The target is a DUF5753 domain-containing protein from Streptomyces, possibly a single domain of it.

Target sequence: MTTQGQGTHHFVLTLEKPGQFSMTQEGTFTSPPGSTRQDAYVAIYRSVTEQDPHLRGASVGFLQLEPNQL

Starting minibinder: NPPATVTFPESGGSLSFRDPGGEEQPFKPEPPKGMPPSEVRREVIRLLLGIIFEPERSREYLEELRRYVDPAVVRFAERIIAAQ

This is the structural model for those sequences.
């Protein structure tokens, strides 16, 4: 229904490799029916770490997941 | 169950190379003419991580990075290289 194509949730994710980098990214997540927060966590982490091999294995320093509707 | 979809905004993320107490510095890449913002964002991420993890090529990555980012981001990258 949304004409904006914005996903059902907004996320903020900080990935870290201590002593090397801290990177914060944001985006949206579209929740299929029956999705759990764990499902969202896995999908977001995978999508972010697929951007570059050096992000693989990074720790999650922060994850915020909120409904995208205000 | 259908796979979830994740979408990244046109703005880039932040990258910081600091031990505890450091501030994250947001990077706002300046796009080359005709390049989609999402491509610029991914290129900047690749270049910065290359500088950190492939120090033998860091000068090559730095020269390329200058094409995509604000001078403040270049100075940040130069500090990383100098610490190597």
């Amino acid at each position: 229904m949304t004409t904006q194509g914005q996903g059902t949730h907004h996320f903020v994710l900080t990935l870290e490799k201590p002593g090397q980098f801290s990177m914060t990214q944001e985006g949206t997540f579209t929740s299929p029916p029956g999705s759990t927060r764990q499902d969202a966590y896995v999908a977001i982490y995978r999508s972010v770490t697929e951007q570059d091999p050096h992000l693989r294995g990074a720790s999650v320093g922060f994850l915020q997941l909120e409904p995208n509707q205000l | 169950n259908p796979p979830a979809t994740v979408t990244f905004p046109e703005s880039g993320g932040s990258l910081s190379f600091r031990d505890p107490g450091g501030e994250e510095q947001p990077f706002k890449p300046e796009p080359p003419k005709g390049m989609p913002p999402s491509e610029v964002r991914r290129e900047v991420i690749r270049l910065l991580l290359g500088i950190i993890f492939e120090p033998e090529r860091s000068r090559e990555y730095l020269e390329e990075l200058r094409r995509y980012v604000d001078p403040a981001v270049v100075r940040f990258a130069e500090r990383i290289i100098a610490a190597q």

All structures and binding outcomes here come from computed models of the complex, not from measurement.

## Variant 1

P26->R + A83->E is predicted to strengthen binding. Neither binder position, in the third strand and third helix respectively, touches the target consistently before or after, so contacts do not explain the gain. This variant becomes the parent.

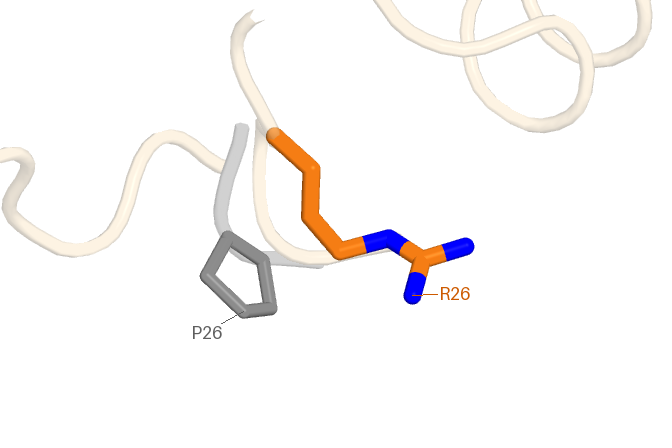
P26->R, with the old binder overlaid on the new pose and no target residue near enough to draw; close-ups show old side chains gray, new ones orange and target residues blue. In every panel, a dashed line is a polar contact in that particular model; the description keeps to bonds found in a majority of the models.

## Variant 2

With S16->F + L49->N, predicted binding is much weaker, and the model finds no reliable pose. Binder S16 only grazes the target, but L49, in the first helix, rests against target F21, D52, H54 and L55. Polar asparagine probably suits that partly hydrophobic patch poorly, though the bulky F16 may also contribute.

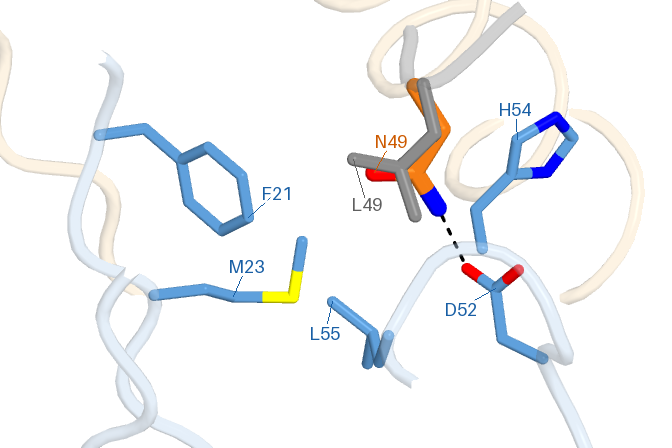
L49->N beside target F21, M23, D52, H54 and L55.

## Variant 3

T7->V + P20->Y + R46->L is disfavored by the calculation. Binder position 7 keeps its backbone pairing with target T28, position 20 stays out of contact, and position 46 still just brushes target D52. Losing arginine near that acid might matter, but the contacts show no clear cause.

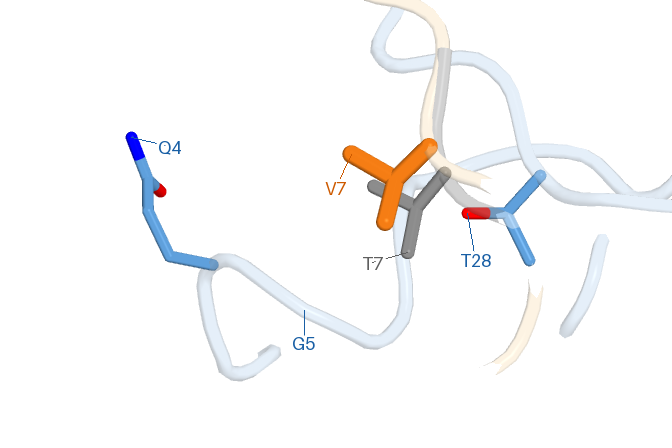
T7->V with target Q4, G5 and T28.

## Variant 4

V6->I + F17->L + I45->V greatly reduces predicted binding. In the binder's first strand, V6 nestles among target F11, F29, I44 and S47, whereas I6 makes no lasting contact, suggesting a close-fitting site. Binder L17 and V45 both keep contact with target M23, but L17 loses target F21.

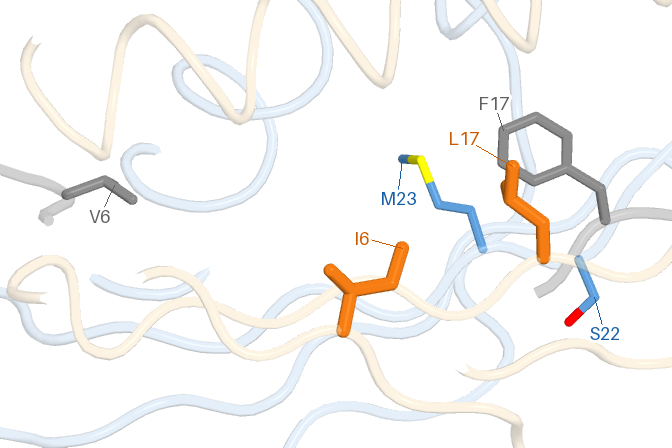
V6->I and F17->L near target S22 and M23, with the old binder overlaid on the new pose.

## Variant 5

A4->F + R46->G is far less likely to bind, by the model. Binder loop residue A4 lies against target F29; F4 loses that contact, and the pose moves. The ring may be too large here, while glycine at 46, still only grazing target D52, could loosen the binder's helix.

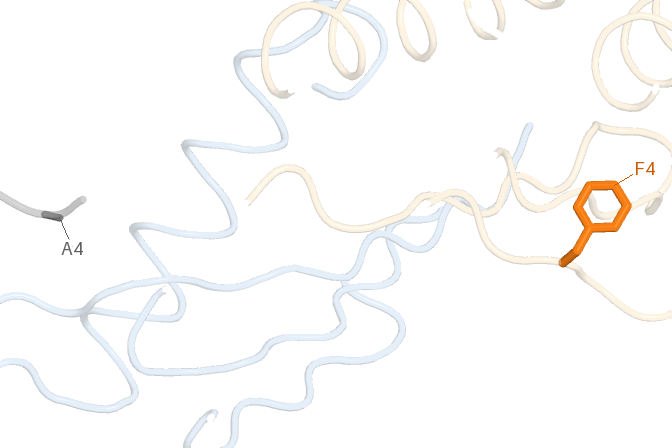
A4->F, with the old binder overlaid on the new pose and no target residue within drawing range.

## Variant 6

Predicted binding falls sharply with R41->F + I45->E, and no dependable pose emerges. In the parent's first helix, R41 lightly touches target Q25 and I45 leans on target M23. An acid against methionine and a ring beside glutamine are both plausible mismatches.

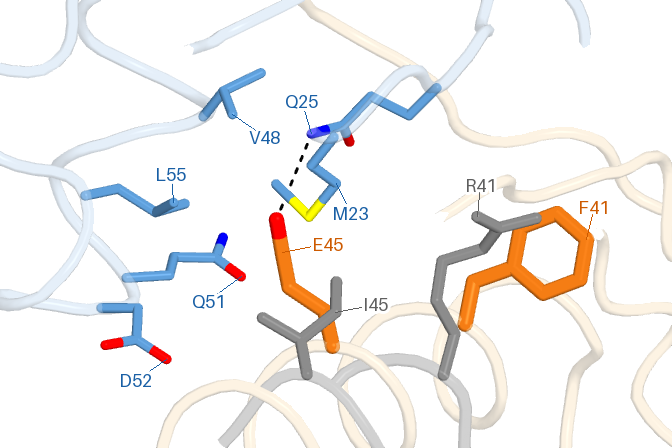
R41->F and I45->E with target M23, Q25, V48, Q51, D52 and L55.

## Variant 7

For V6->Y + F17->I + R42->H, predicted binding is reduced. The pose shifts, and binder Y6 trades target F11, I44 and S47 for the region around P32 and D39, hydrogen bonding to S35 and the A40 backbone. Binder I17 loosens contact with target F21 and M23, while H42 gains a hydrogen bond to the target Q51 backbone. The new contacts apparently do not make up for the original fit.

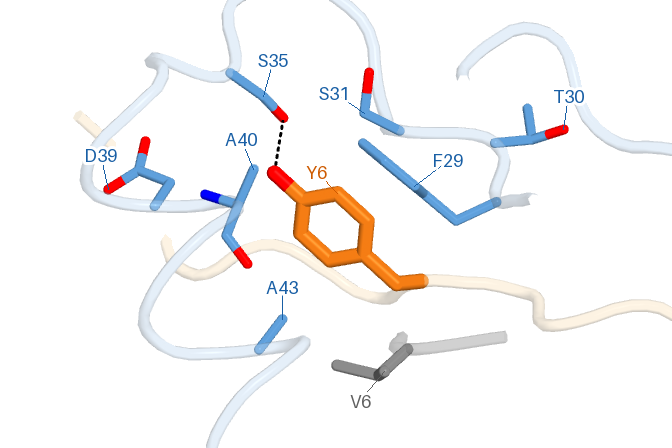
V6->Y among target F29, T30, S31, S35, D39, A40 and A43, with the old binder overlaid on the new pose.

## Variant 8

F17->L + R18->K is predicted to weaken binding. Binder L17, in the second strand, again keeps target M23 and loses F21. In the adjoining loop, K18 pairs its backbone with target S22, which R18 only skims, yet the added pairing brings no net benefit.

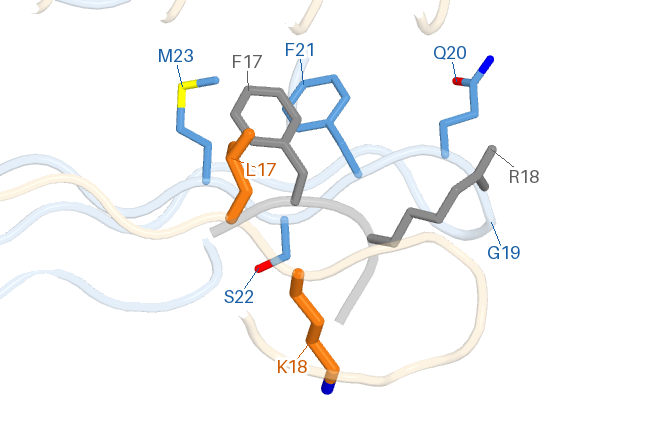
F17->L and R18->K along target G19 to M23.

## Variant 9

The calculation disfavors V6->I + R18->S. Binder I6 keeps target F11 and I44 but loses F29 and S47, while S18 gains backbone pairing with target S22. Isoleucine again makes poorer contact than valine, perhaps because of its extra carbon, though the change at 18 may share the cost.

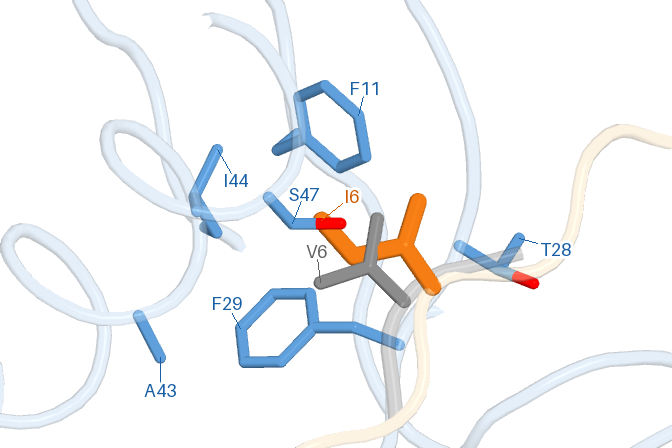
V6->I with target F11, T28, F29, A43, I44 and S47.

## Variant 10

F8->Y + F17->M makes predicted binding much weaker. Binder F8, in the first strand, sits against target V48 and Q51; Y8 exchanges that packing for a hydrogen bond to Q51. Binder M17 also loses the packing on target F21 and M23. The hydroxyl at 8 may displace a well-seated ring, but its effect is not isolated.

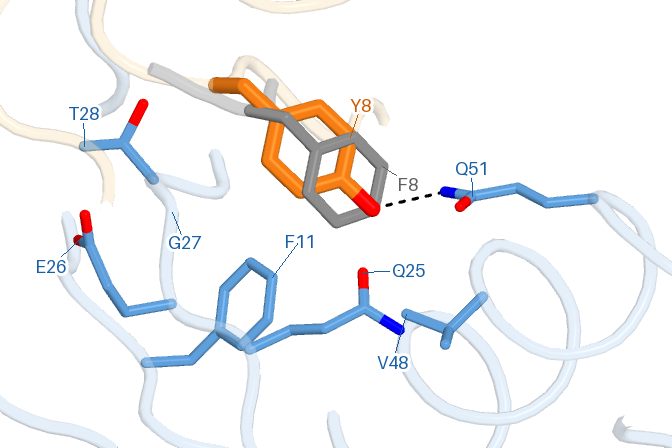
F8->Y near target F11, Q25 to T28, V48 and Q51.

## Variant 11

By the model, T7->N + S14->K + I45->V is less likely to bind. Binder N7 retains backbone pairing with target T28, V45 retains target M23, and K14 gains packing and backbone bonds with target E26. Contacts leave the decline unexplained, although asparagine generally suits a strand less well than threonine.

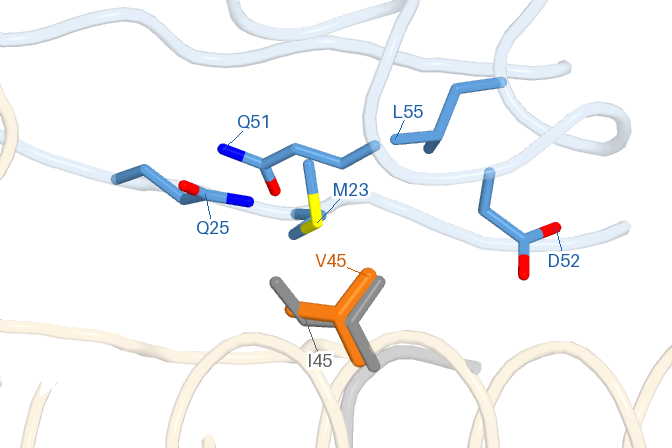
I45->V with target M23, Q25, Q51, D52 and L55.

## Variant 12

F17->H + I45->F is strongly disfavored by the calculation, leaving no credible pose. Both binder positions contact target M23 in the parent, and F17 also meets target F21. Histidine brings polarity to this nonpolar surface, and phenylalanine may overfill the space at 45.

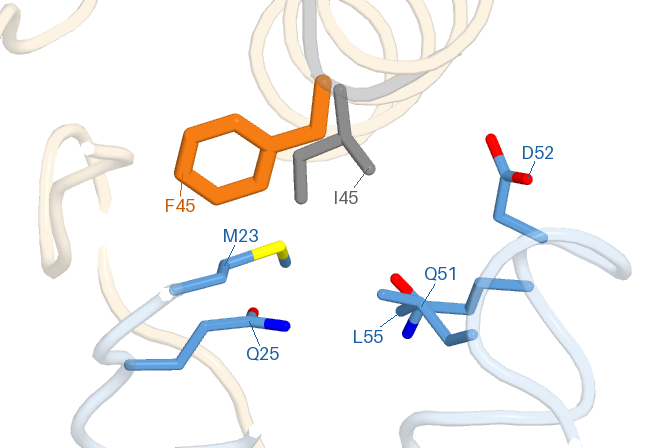
I45->F beside target M23, Q25, Q51, D52 and L55.

## Variant 13

With A4->G + P9->G + F17->V, predicted binding is greatly improved. Binder P9 rests on target E26, whereas G9 pairs with its backbone. Glycine has the amide hydrogen that proline lacks, which plausibly extends the strand pairing. Binder S11 also gains a hydrogen bond to target E26, while binder V6 and F8 add packing on target A43 and S47 respectively.

Binder G4 only skims target F29, and V17 only skims target Q20 and F21, so the old packing at those positions is dispensable in this combination. No single change can be credited, and all three carry forward into the new parent.

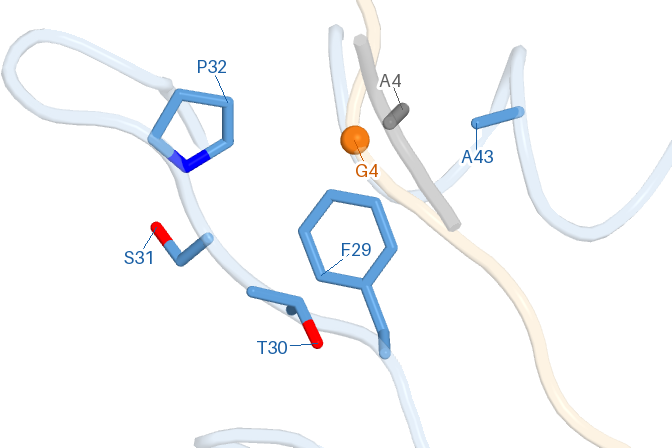
A4->G near target F29, T30, S31, P32 and A43.

## Variant 14

T7->I + R41->Q is predicted to weaken binding substantially. In this parent, binder R41 hydrogen bonds to target Q25 and Q51; the shorter Q41 merely brushes Q25. Binder I7 preserves backbone pairing with target T28, so the lost arginine bonds are the likelier cause.

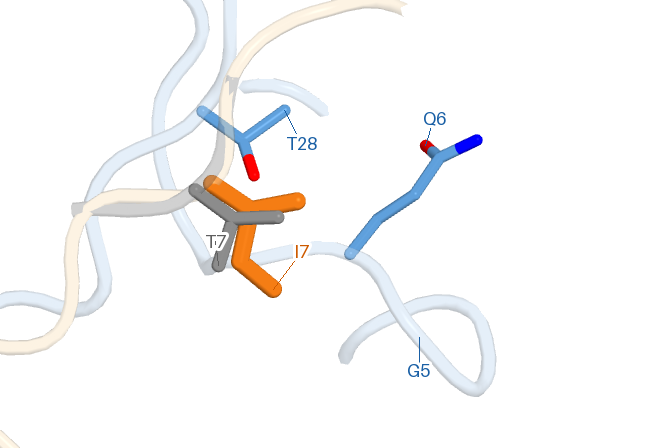
T7->I with target G5, Q6 and T28.

## Variant 15

Predicted binding is far weaker with G4->N + E54->D. Binder N4 loses glycine's light contact with target F29, T30 and P32, and the shorter D54 no longer reaches target H54. Binder S14 also loses backbone pairing with target T24, and binder V6 and L15 lose some packing, suggesting a wider loosening.

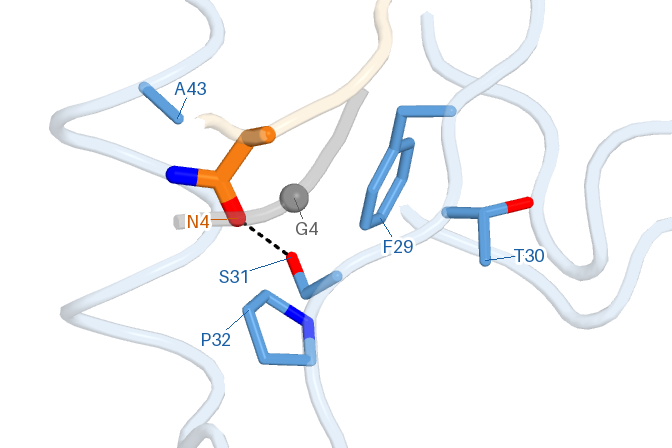
G4->N near target F29, T30, S31, P32 and A43.

## Variant 16

F8->W + G13->A + S14->E is much less likely to bind, by the model, and yields no trustworthy pose. Binder F8 fits among target F11, S47, V48 and Q51, where tryptophan may be too large. In the second strand, binder G13 lies near target T24 and Q25, and S14 pairs with T24, so those changes could also disturb the fit.

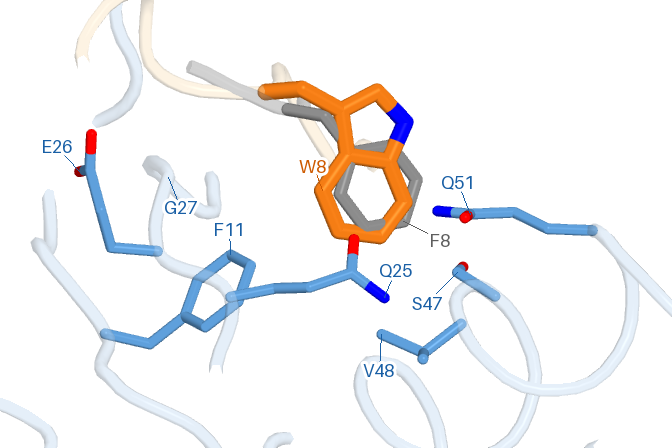
F8->W with target F11, Q25 to G27, S47, V48 and Q51.

## What the target wants

The best design is variant 13, carrying A4->G + P9->G + F17->V + P26->R + A83->E. Its modelled interface is confident, and its predicted binding is far stronger than the starting design's.

Final sequence: NPPGTVTFGESGGSLSVRDPGGEEQRFKPEPPKGMPPSEVRREVIRLLLGIIFEPERSREYLEELRRYVDPAVVRFAERIIAEQ

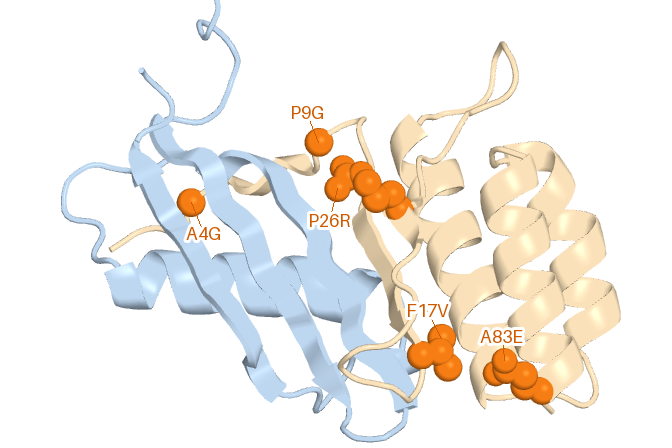
The final complex, with the target pale blue, the binder pale orange and side chains that differ from the start as orange spheres.

The predictions favor backbone pairing along the target's strands: binder T5, T7, G9, S14, S16 and R18 pair with target T30, T28, E26, T24, S22 and Q20 respectively. They also favor closely sized hydrophobic side chains. Binder V6 and F8 cover target F11 and the helix face from A43 to Q51, while binder L15, F27, I45, L49 and F53 gather around target F21 and M23. Among polar contacts, binder R41 reaches target Q25 and Q51, S11 bonds to target E26, and E54 meets target H54.

Since every variant combines changes, these preferences remain inferences. The calculations favor a small residue at binder position 4, glycine at 9, threonine at 7 and the long arginine at 41, and they accept valine at 17. They disfavor larger residues at 6 and 8, replacing isoleucine at 45, and a polar residue at 49. New hydrogen bonds alone do not assure stronger predicted binding, particularly when existing packing is lost.